Substitutions in a nanobody against a glutaredoxin domain-containing protein

The target is a glutaredoxin domain-containing protein, or possibly one domain of it: MKVEMYTLSTCPWCNKTKEFFKEKNIDFNYIDYDLADDEEKKRIIADMRQSAGQTSFPFVKIDDEVVVGYDIDKYEELIAKAS

The starting nanobody, numbered sequentially along its chain: QVQLVESGGGLVQAGGSLRLSCAASGNISYIHSMGWYRQTPGSQRELVATIFAEDNRFAGNTNYVDSVKGRFTISGDNAKNTVYLQMSSLKPEDTAVYYCNLRLADYERKFIYLYWGQGTQVTVSS

Predicted structure:
């Protein structure tokens, strides 16, 4: 199971999302969009527009599925599918 | 849609002062925060200052990068959805493009929309 996310460094819901995966002992990667360089920012925006049609944080990818926002029920559903 | 317009940049001598303005307009629902970032060519965009809001009102919670503390002050005008960066004791190192940032919250869906302005140049001559 691969978990990747785009976050903002000062976003409370982004921090709660990171906390959720840490407490589940699930490895994840994240990029704080607001701290990224211009090339990375452009890539992230393009990915978000293609995947979800909006620039919103947290932006969570669990395998091939995208979840916009802090949604524990959806995260747990997708984690259960991957197991 | 949402627009951000920065103004107030320009050329100033070291030790001088400038006041940047950023006005948010359009469909402004629930402001989480507004702030200022700056960038020099070849570097990453760095946070300068943030002011946080509750119920579309700037509540006075602020955050600054260490290099500007005591010299820069961020403030807001709730009636105009506008933030200001008062810059004093300017140094050549403060030369950069300054970008306004707006974060809108969707509390139902628990996410943040993020918007940037086009930037305003600040140049501090020695």
């Amino acid at each position: 199971m691969k978990v990747e996310m785009y976050t903002l460094s000062t976003c409370p819901w982004c921090n709660k999302t990171k906390e959720f995966f840490k407490e589940k002992n699930i490895d994840f990667n994240y990029i704080d969009y607001d701290l990224a360089d211009d090339e990375e920012k452009k890539r992230i925006i393009a990915d978000m527009r293609q995947s979800a049609g909006q620039t919103s944080f947290p932006f969570v990818k669990i395998d091939d599925e995208v979840v916009v926002g802090y949604d524990i029920d959806k995260y747990e559903e997708l984690i259960a599918k991957a197991s | 849609q949402v627009q951000l317009v920065e103004s107030g940049g320009g050329l100033v001598q070291a030790g001088g002062s400038l006041r940047l303005s950023c006005a948010a307009s359009g469909n402004i629902s629930y402001i989480h925060s507004m702030g200022w970032y700056r960038q020099t060519p070849g570097s990453q965009r760095e946070l300068v200052a943030t002011i946080f809001a509750e119920d579309n009102r700037f509540a006075g919670n602020t955050n600054y990068v260490d290099s500007v503390k005591g010299r820069f002050t961020i403030s807001g005008d709730n009636a105009k959805n506008t933030v200001y960066l008062q810059m004093s004791s300017l140094k050549p190192e403060d030369t950069a493009v300054y970008y306004c940032n707006l974060r809108l919250a969707d509390y139902e869906r628990k996410f943040i929309y993020l918007y940037w302005g086009q930037g305003t140049q600040v140049t501090v001559s020695s």

Every structure and binding outcome described here is a computational prediction rather than a measurement.

The first variant carries F111V in CDR3, and computed binding goes up, making it the current lead. Binder Phe111 lies against target Ser56, Val68 and Gly69. Valine exchanges Val68 for target Phe57, while binder Tyr113 gains contact with Ser56. The smaller side chain may let the loop settle closer.

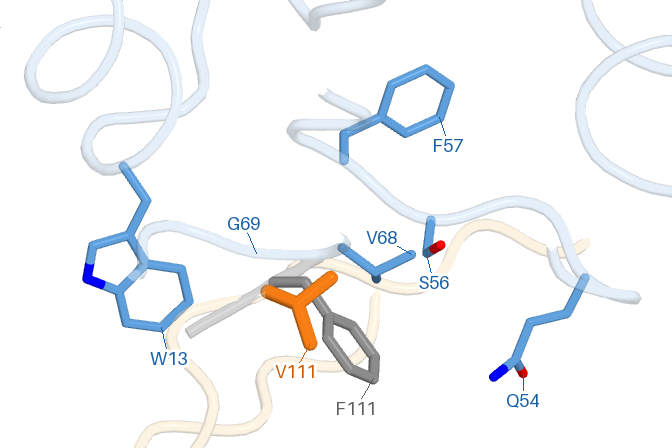
F111V amid target Ser56, Phe57, Val68 and Gly69, with the old side chain gray, the new one orange and target residues blue. These views use one predicted model apiece and draw its polar contacts as dashes; only those that persist from model to model count as bonds in the text.

Y113T, in the same loop, leaves computed binding about level and is not kept. Binder Tyr113 rests on target Gln54 and Ser56, whereas threonine hydrogen-bonds to Ser56. A small polar group apparently compensates for the lost ring.

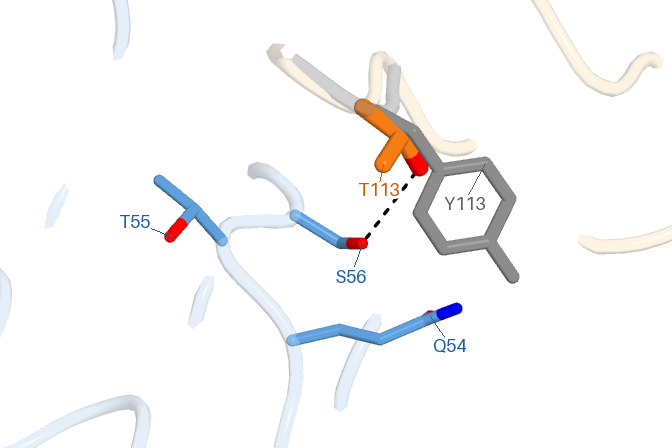
Y113T beside target Gln54, Thr55 and Ser56.

With I112L in CDR3, computed binding hardly moves, so the current lead stays. Both isomers touch target Leu8 and Trp13 and form a backbone hydrogen bond with target Phe57. Leucine also reaches target Cys11, without evident benefit.

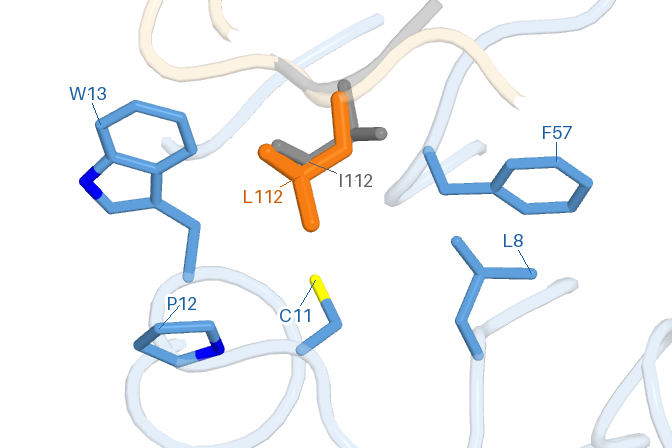
I112L among target Leu8, Cys11, Trp13 and Phe57.

Together, D106R, Y107W and K110V in CDR3 are computed to be strongly unfavorable. In the current lead, binder Tyr107 and Lys110 lie against target Trp13, which binder Asp106 only grazes. The variant cannot be placed reliably on the target, so its contacts cannot show which substitution matters.

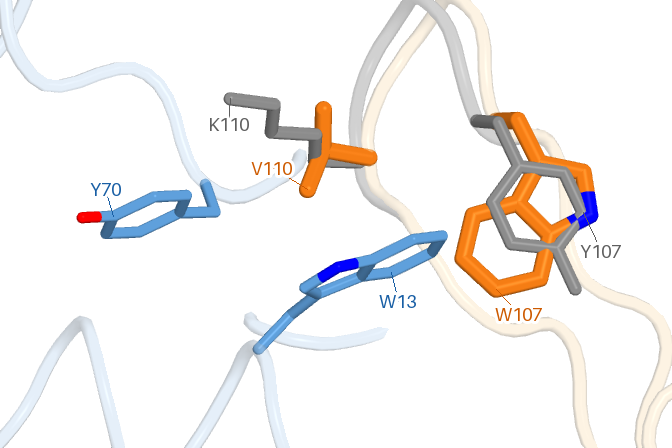
K110V and Y107W with target Trp13 and Tyr70.

K110I alone sends computed binding sharply down. Like lysine, isoleucine touches target Trp13 and Tyr70 and forms a backbone hydrogen bond with Tyr70, so the contacts do not explain the loss. Possibly a flexible chain with a polar tip fits better here than a hydrophobic one branched near the backbone.

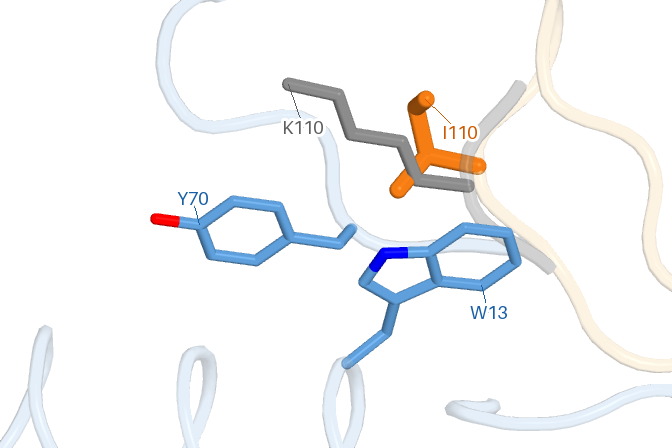
K110I next to target Trp13 and Tyr70.

Computed binding goes down with the CDR3 combination R103Y, Y107A and I112T. Tyrosine keeps binder Arg103's contact with target Leu8 but lacks its hydrogen bond to target Thr10. Binder Ala107 scarcely reaches target Trp13, binder Thr112 and Ala105 lose it, and framework contacts with target Asp37 and Asp38 disappear. Uncovering the tryptophan's broad ring is a plausible cost, though no substitution is isolated.

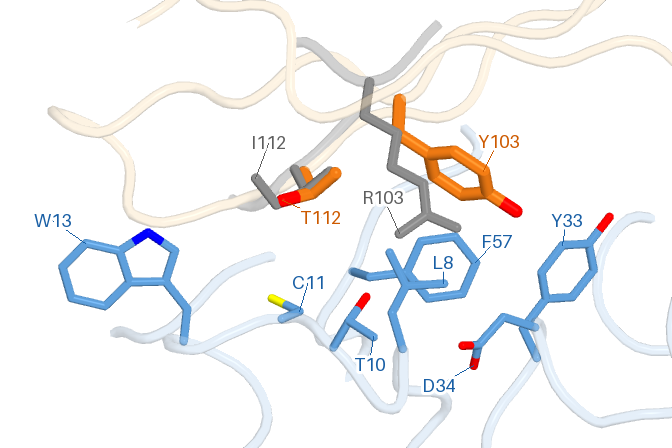
I112T and R103Y with target Leu8, Thr10, Trp13 and Phe57.

R103M, K110E and V111T are computed to be roughly neutral as a set and are not adopted. Methionine gives up the hydrogen bond to target Thr10, but binder His32 supplies one. Threonine retains only target Gly69 among valine's partners. Glutamate preserves lysine's contacts despite its opposite charge, suggesting that binder position 110 need not be positive.

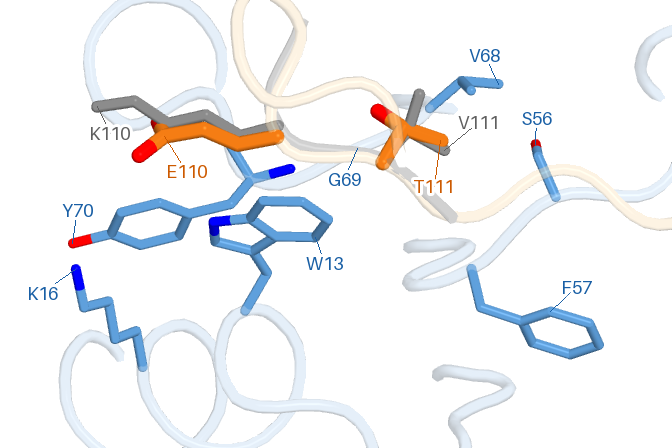
K110E and V111T near target Trp13, Ser56, Gly69 and Tyr70.

A steep fall in computed binding follows Y107N, I112S and Y113H. The original side chains cover target Leu8, Trp13, Gln54 and Ser56, and all the replacements are smaller and polar. Lost hydrophobic packing is a reasonable guess, but the variant has no trustworthy bound arrangement to inspect.

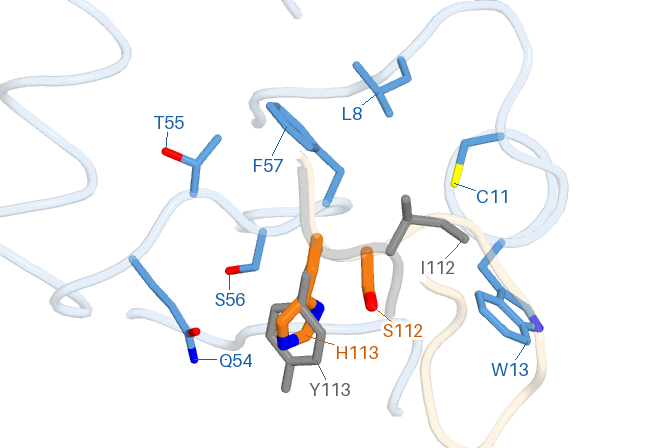
I112S and Y113H, laid onto the current lead's pose, with target Leu8, Trp13, Gln54 and Ser56.

L114F in CDR3 is computed to be favorable and enters the current lead. Phenylalanine keeps leucine's contacts with target Leu8, Tyr33 and Phe57 and adds target Asp34, while giving up packing and a backbone hydrogen bond with target Thr55. In the binder framework, Tyr37 now hydrogen-bonds to Asp34, and Gln44 to the backbone of target Leu35. The ring may fill this largely hydrophobic patch more fully, and the framework bonds may contribute.

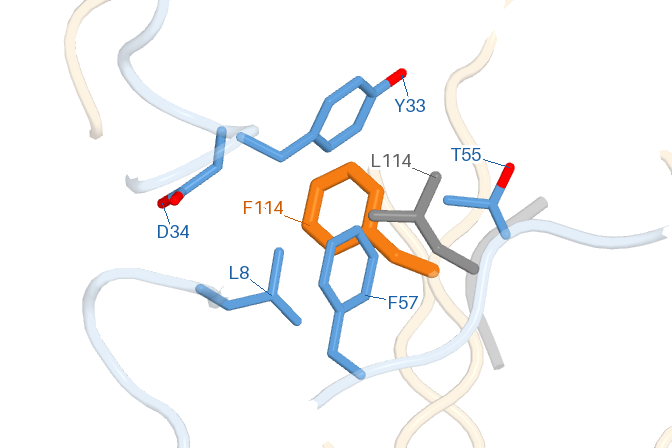
L114F with target Leu8, Tyr33, Asp34, Thr55 and Phe57.

Adding R103F drives computed binding far down. Binder Arg103 hydrogen-bonds to the side chain and backbone of target Thr10 and forms a salt bridge with target Asp34. Phenylalanine can do none of this and touches only target Leu8. In this setting, that packing seems too little to repay the lost polar interactions.

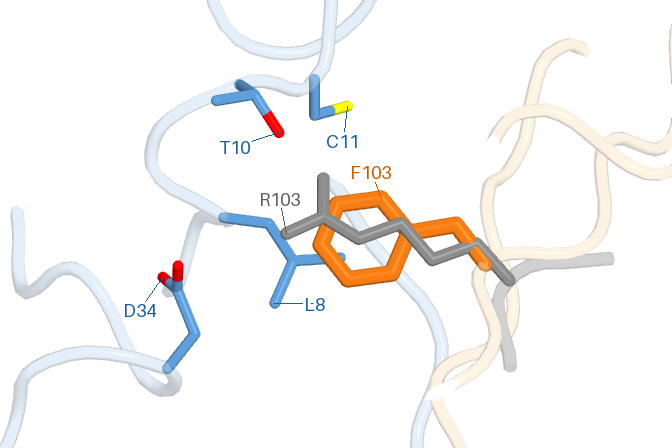
R103F near target Leu8, Thr10 and Asp34.

When R103F comes with Y113S and the reversion F114L, computed binding goes up, and this variant becomes the current lead. Arginine's polar bonds are again lost, but binder Phe103 now reaches target Tyr33 and Phe57 as well as Leu8. Binder Leu114 stays on Tyr33 and regains backbone bonding to target Thr55. Binder Ser113 trades tyrosine's packing for a hydrogen bond to target Ser56, and binder His32 bonds to target Thr10.

The same substitution thus fares differently among different neighbors. Phenylalanines at binder positions 103 and 114 may compete for one patch, so that shrinking 114 admits 103. The share due to Y113S cannot be separated.

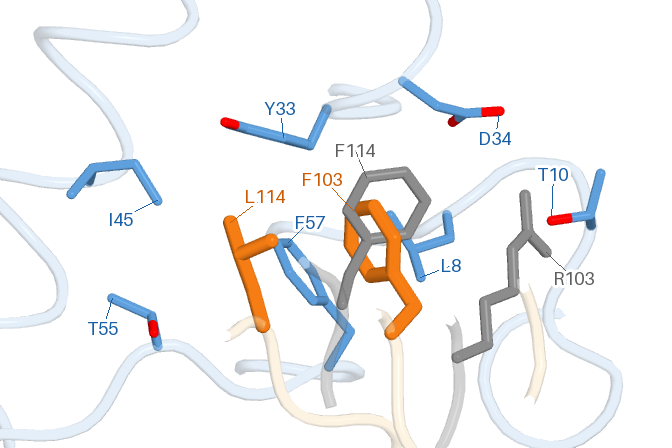
F114L and R103F among target Leu8, Tyr33, Thr55 and Phe57.

H32I in CDR1, combined with I112F and L114M, lowers computed binding greatly. Isoleucine cannot reproduce histidine's hydrogen bond to target Thr10, and binder Phe52 loses Thr10 too. Binder Phe112 touches target Pro12 instead of Leu8, while methionine preserves leucine's contacts. Either the release of Thr10 or the bulkier residue 112 could be responsible.

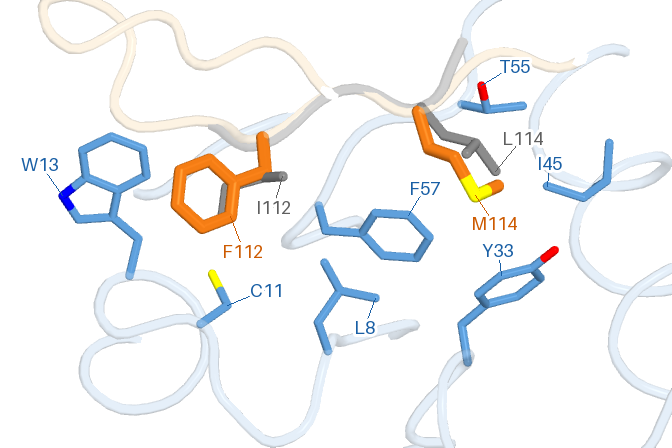
I112F and L114M with target Leu8, Trp13, Tyr33 and Thr55.

The variant with F52T in CDR2, F103L and L114D is computed to be highly unfavorable. Binder residues 52 and 32 both leave target Thr10, and binder Leu103 keeps target Leu8 but misses Tyr33 and Phe57. Binder Asp114 loses the backbone bonding to target Thr55 and sits against Leu8 and Tyr33. A charge on that nonpolar surface is probably costly, although its effect is mixed with the others.

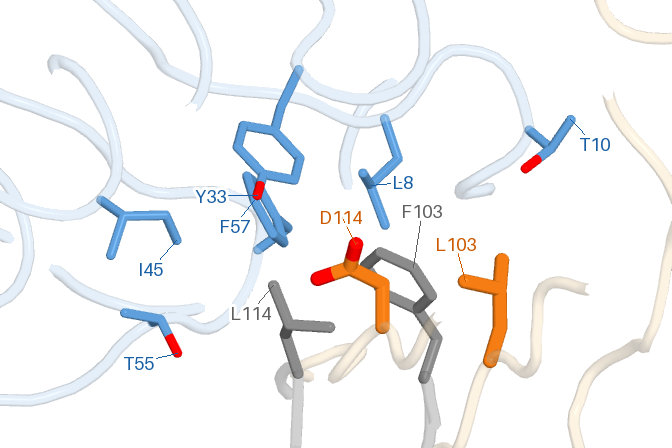
L114D and F103L beside target Leu8, Tyr33, Thr55 and Phe57.

Computed binding drops steeply with I112S alone. Serine retains the backbone hydrogen bond to target Phe57 and contact with target Cys11, but loses target Leu8 and Trp13, and the nanobody shifts position. The isoleucine side chain appears to anchor the loop in a way that backbone pairing alone cannot.

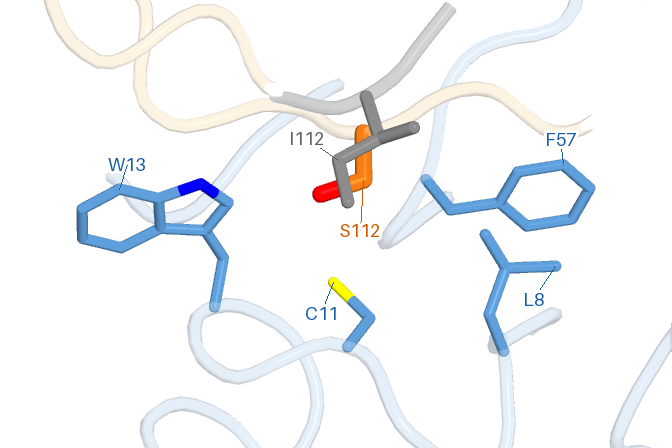
I112S with target Leu8, Cys11, Trp13 and Phe57.

F52R makes little difference to computed binding and is not carried forward. Arginine leans on target Thr10 as phenylalanine does, so this contact seems not to require an aromatic ring.

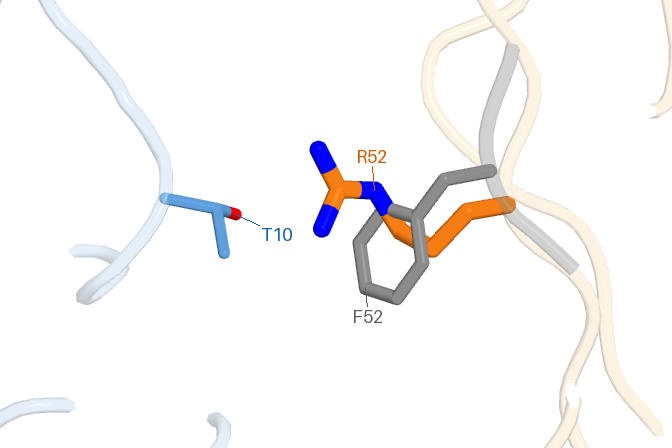
F52R beside target Thr10.

Combining Y107G, K110Y and L114N takes computed binding a long way down. In the current lead, these positions engage target Trp13, Tyr70, Tyr33 and Thr55. Glycine removes a ring from Trp13 and may loosen the loop, but the variant's placement is too uncertain to establish a cause.

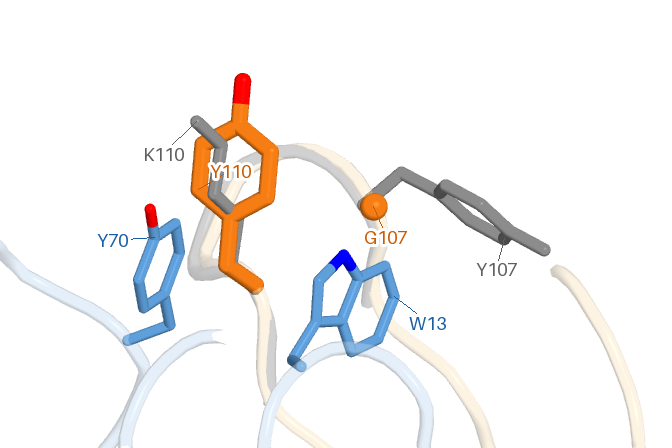
K110Y and Y107G with target Trp13 and Tyr70.

F52S, together with R109Q and I112M in CDR3, is computed to be unfavorable. Serine loses phenylalanine's contact with target Thr10. Glutamine lacks arginine's hydrogen bond to target Gln54 and only brushes target Gly69 and Tyr70. Methionine keeps target Leu8 and Cys11 but leaves Trp13. Any of these losses could contribute.

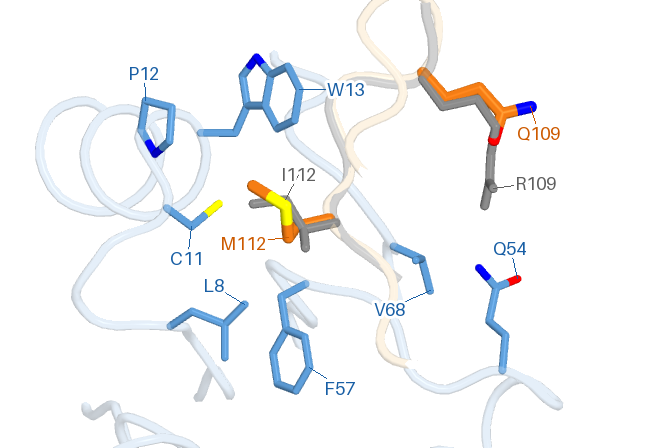
I112M and R109Q near target Leu8, Cys11, Trp13 and Gln54.

Computed binding is essentially unchanged by I28V in CDR1, and the current lead stands. Neither side chain makes lasting contact with the target, which fits the outcome, although binder Val111 exchanges target Phe57 and Gly69 for Val68.

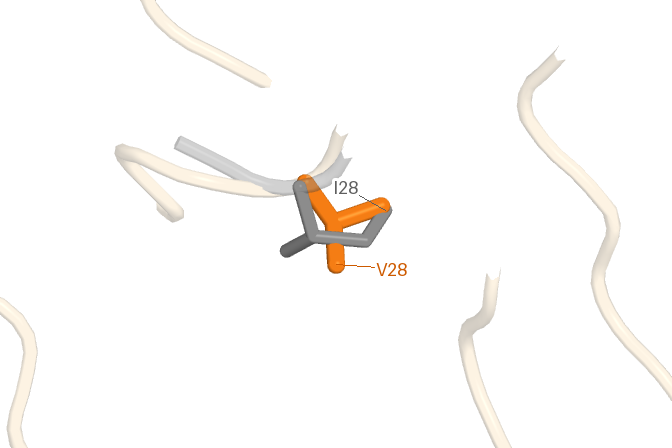
I28V, with no target residue near enough to draw.

K110R is computed to be about neutral and is not retained. Arginine keeps the packing against target Trp13 and Tyr70 and the backbone hydrogen bond to Tyr70. This fits the idea that the position accepts flexible side chains with polar ends.

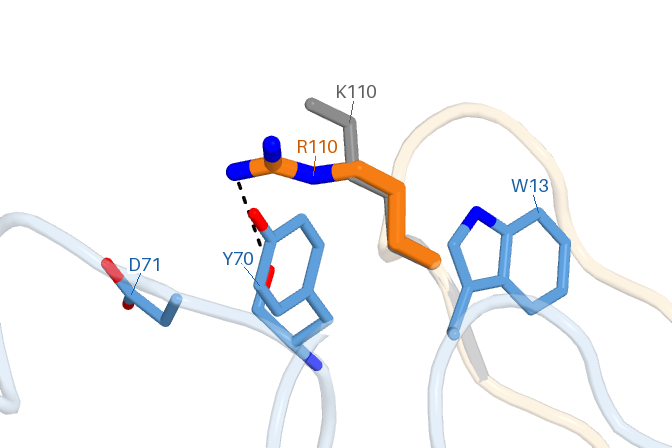
K110R with target Trp13, Tyr70 and Asp71.

The best design overall carries R103F, F111V and Y113S, and its computed binding is far above that of the start, with a confidently predicted interface: QVQLVESGGGLVQAGGSLRLSCAASGNISYIHSMGWYRQTPGSQRELVATIFAEDNRFAGNTNYVDSVKGRFTISGDNAKNTVYLQMSSLKPEDTAVYYCNLFLADYERKVISLYWGQGTQVTVSS

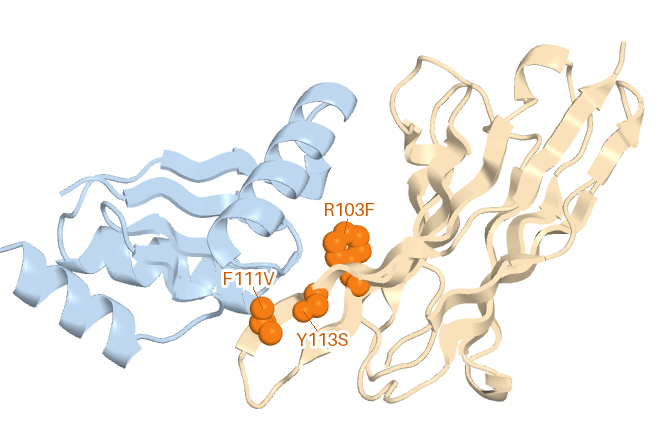
The whole final complex, with the target pale blue, the binder pale orange and the side chains changed by R103F, F111V and Y113S as orange spheres.

The predictions favor a binder whose CDR3 backbone pairs with target Tyr70, Phe57 and Thr55 through positions 110, 112 and 114. The clearest side-chain need is isoleucine or leucine at binder position 112, covering target Leu8 and Trp13, with binder Ala105 and Tyr107 also on the tryptophan. Elsewhere in the loop, they favor lysine or arginine at 110 and a compact valine at 111, and accept a small hydroxyl side chain at 113.

For the target patch of Leu8, Tyr33 and Phe57, the preferred arrangement is binder Phe103 with Leu114 and Ser113, while binder His32 and a large residue at 52 meet target Thr10. The predictions argue against serine at 112, isoleucine at 110 and phenylalanine at both 103 and 114. On the weaker evidence of combined substitutions, they also discourage shrinking binder Tyr107, replacing His32 with a nonpolar residue, or putting aspartate or asparagine at 114.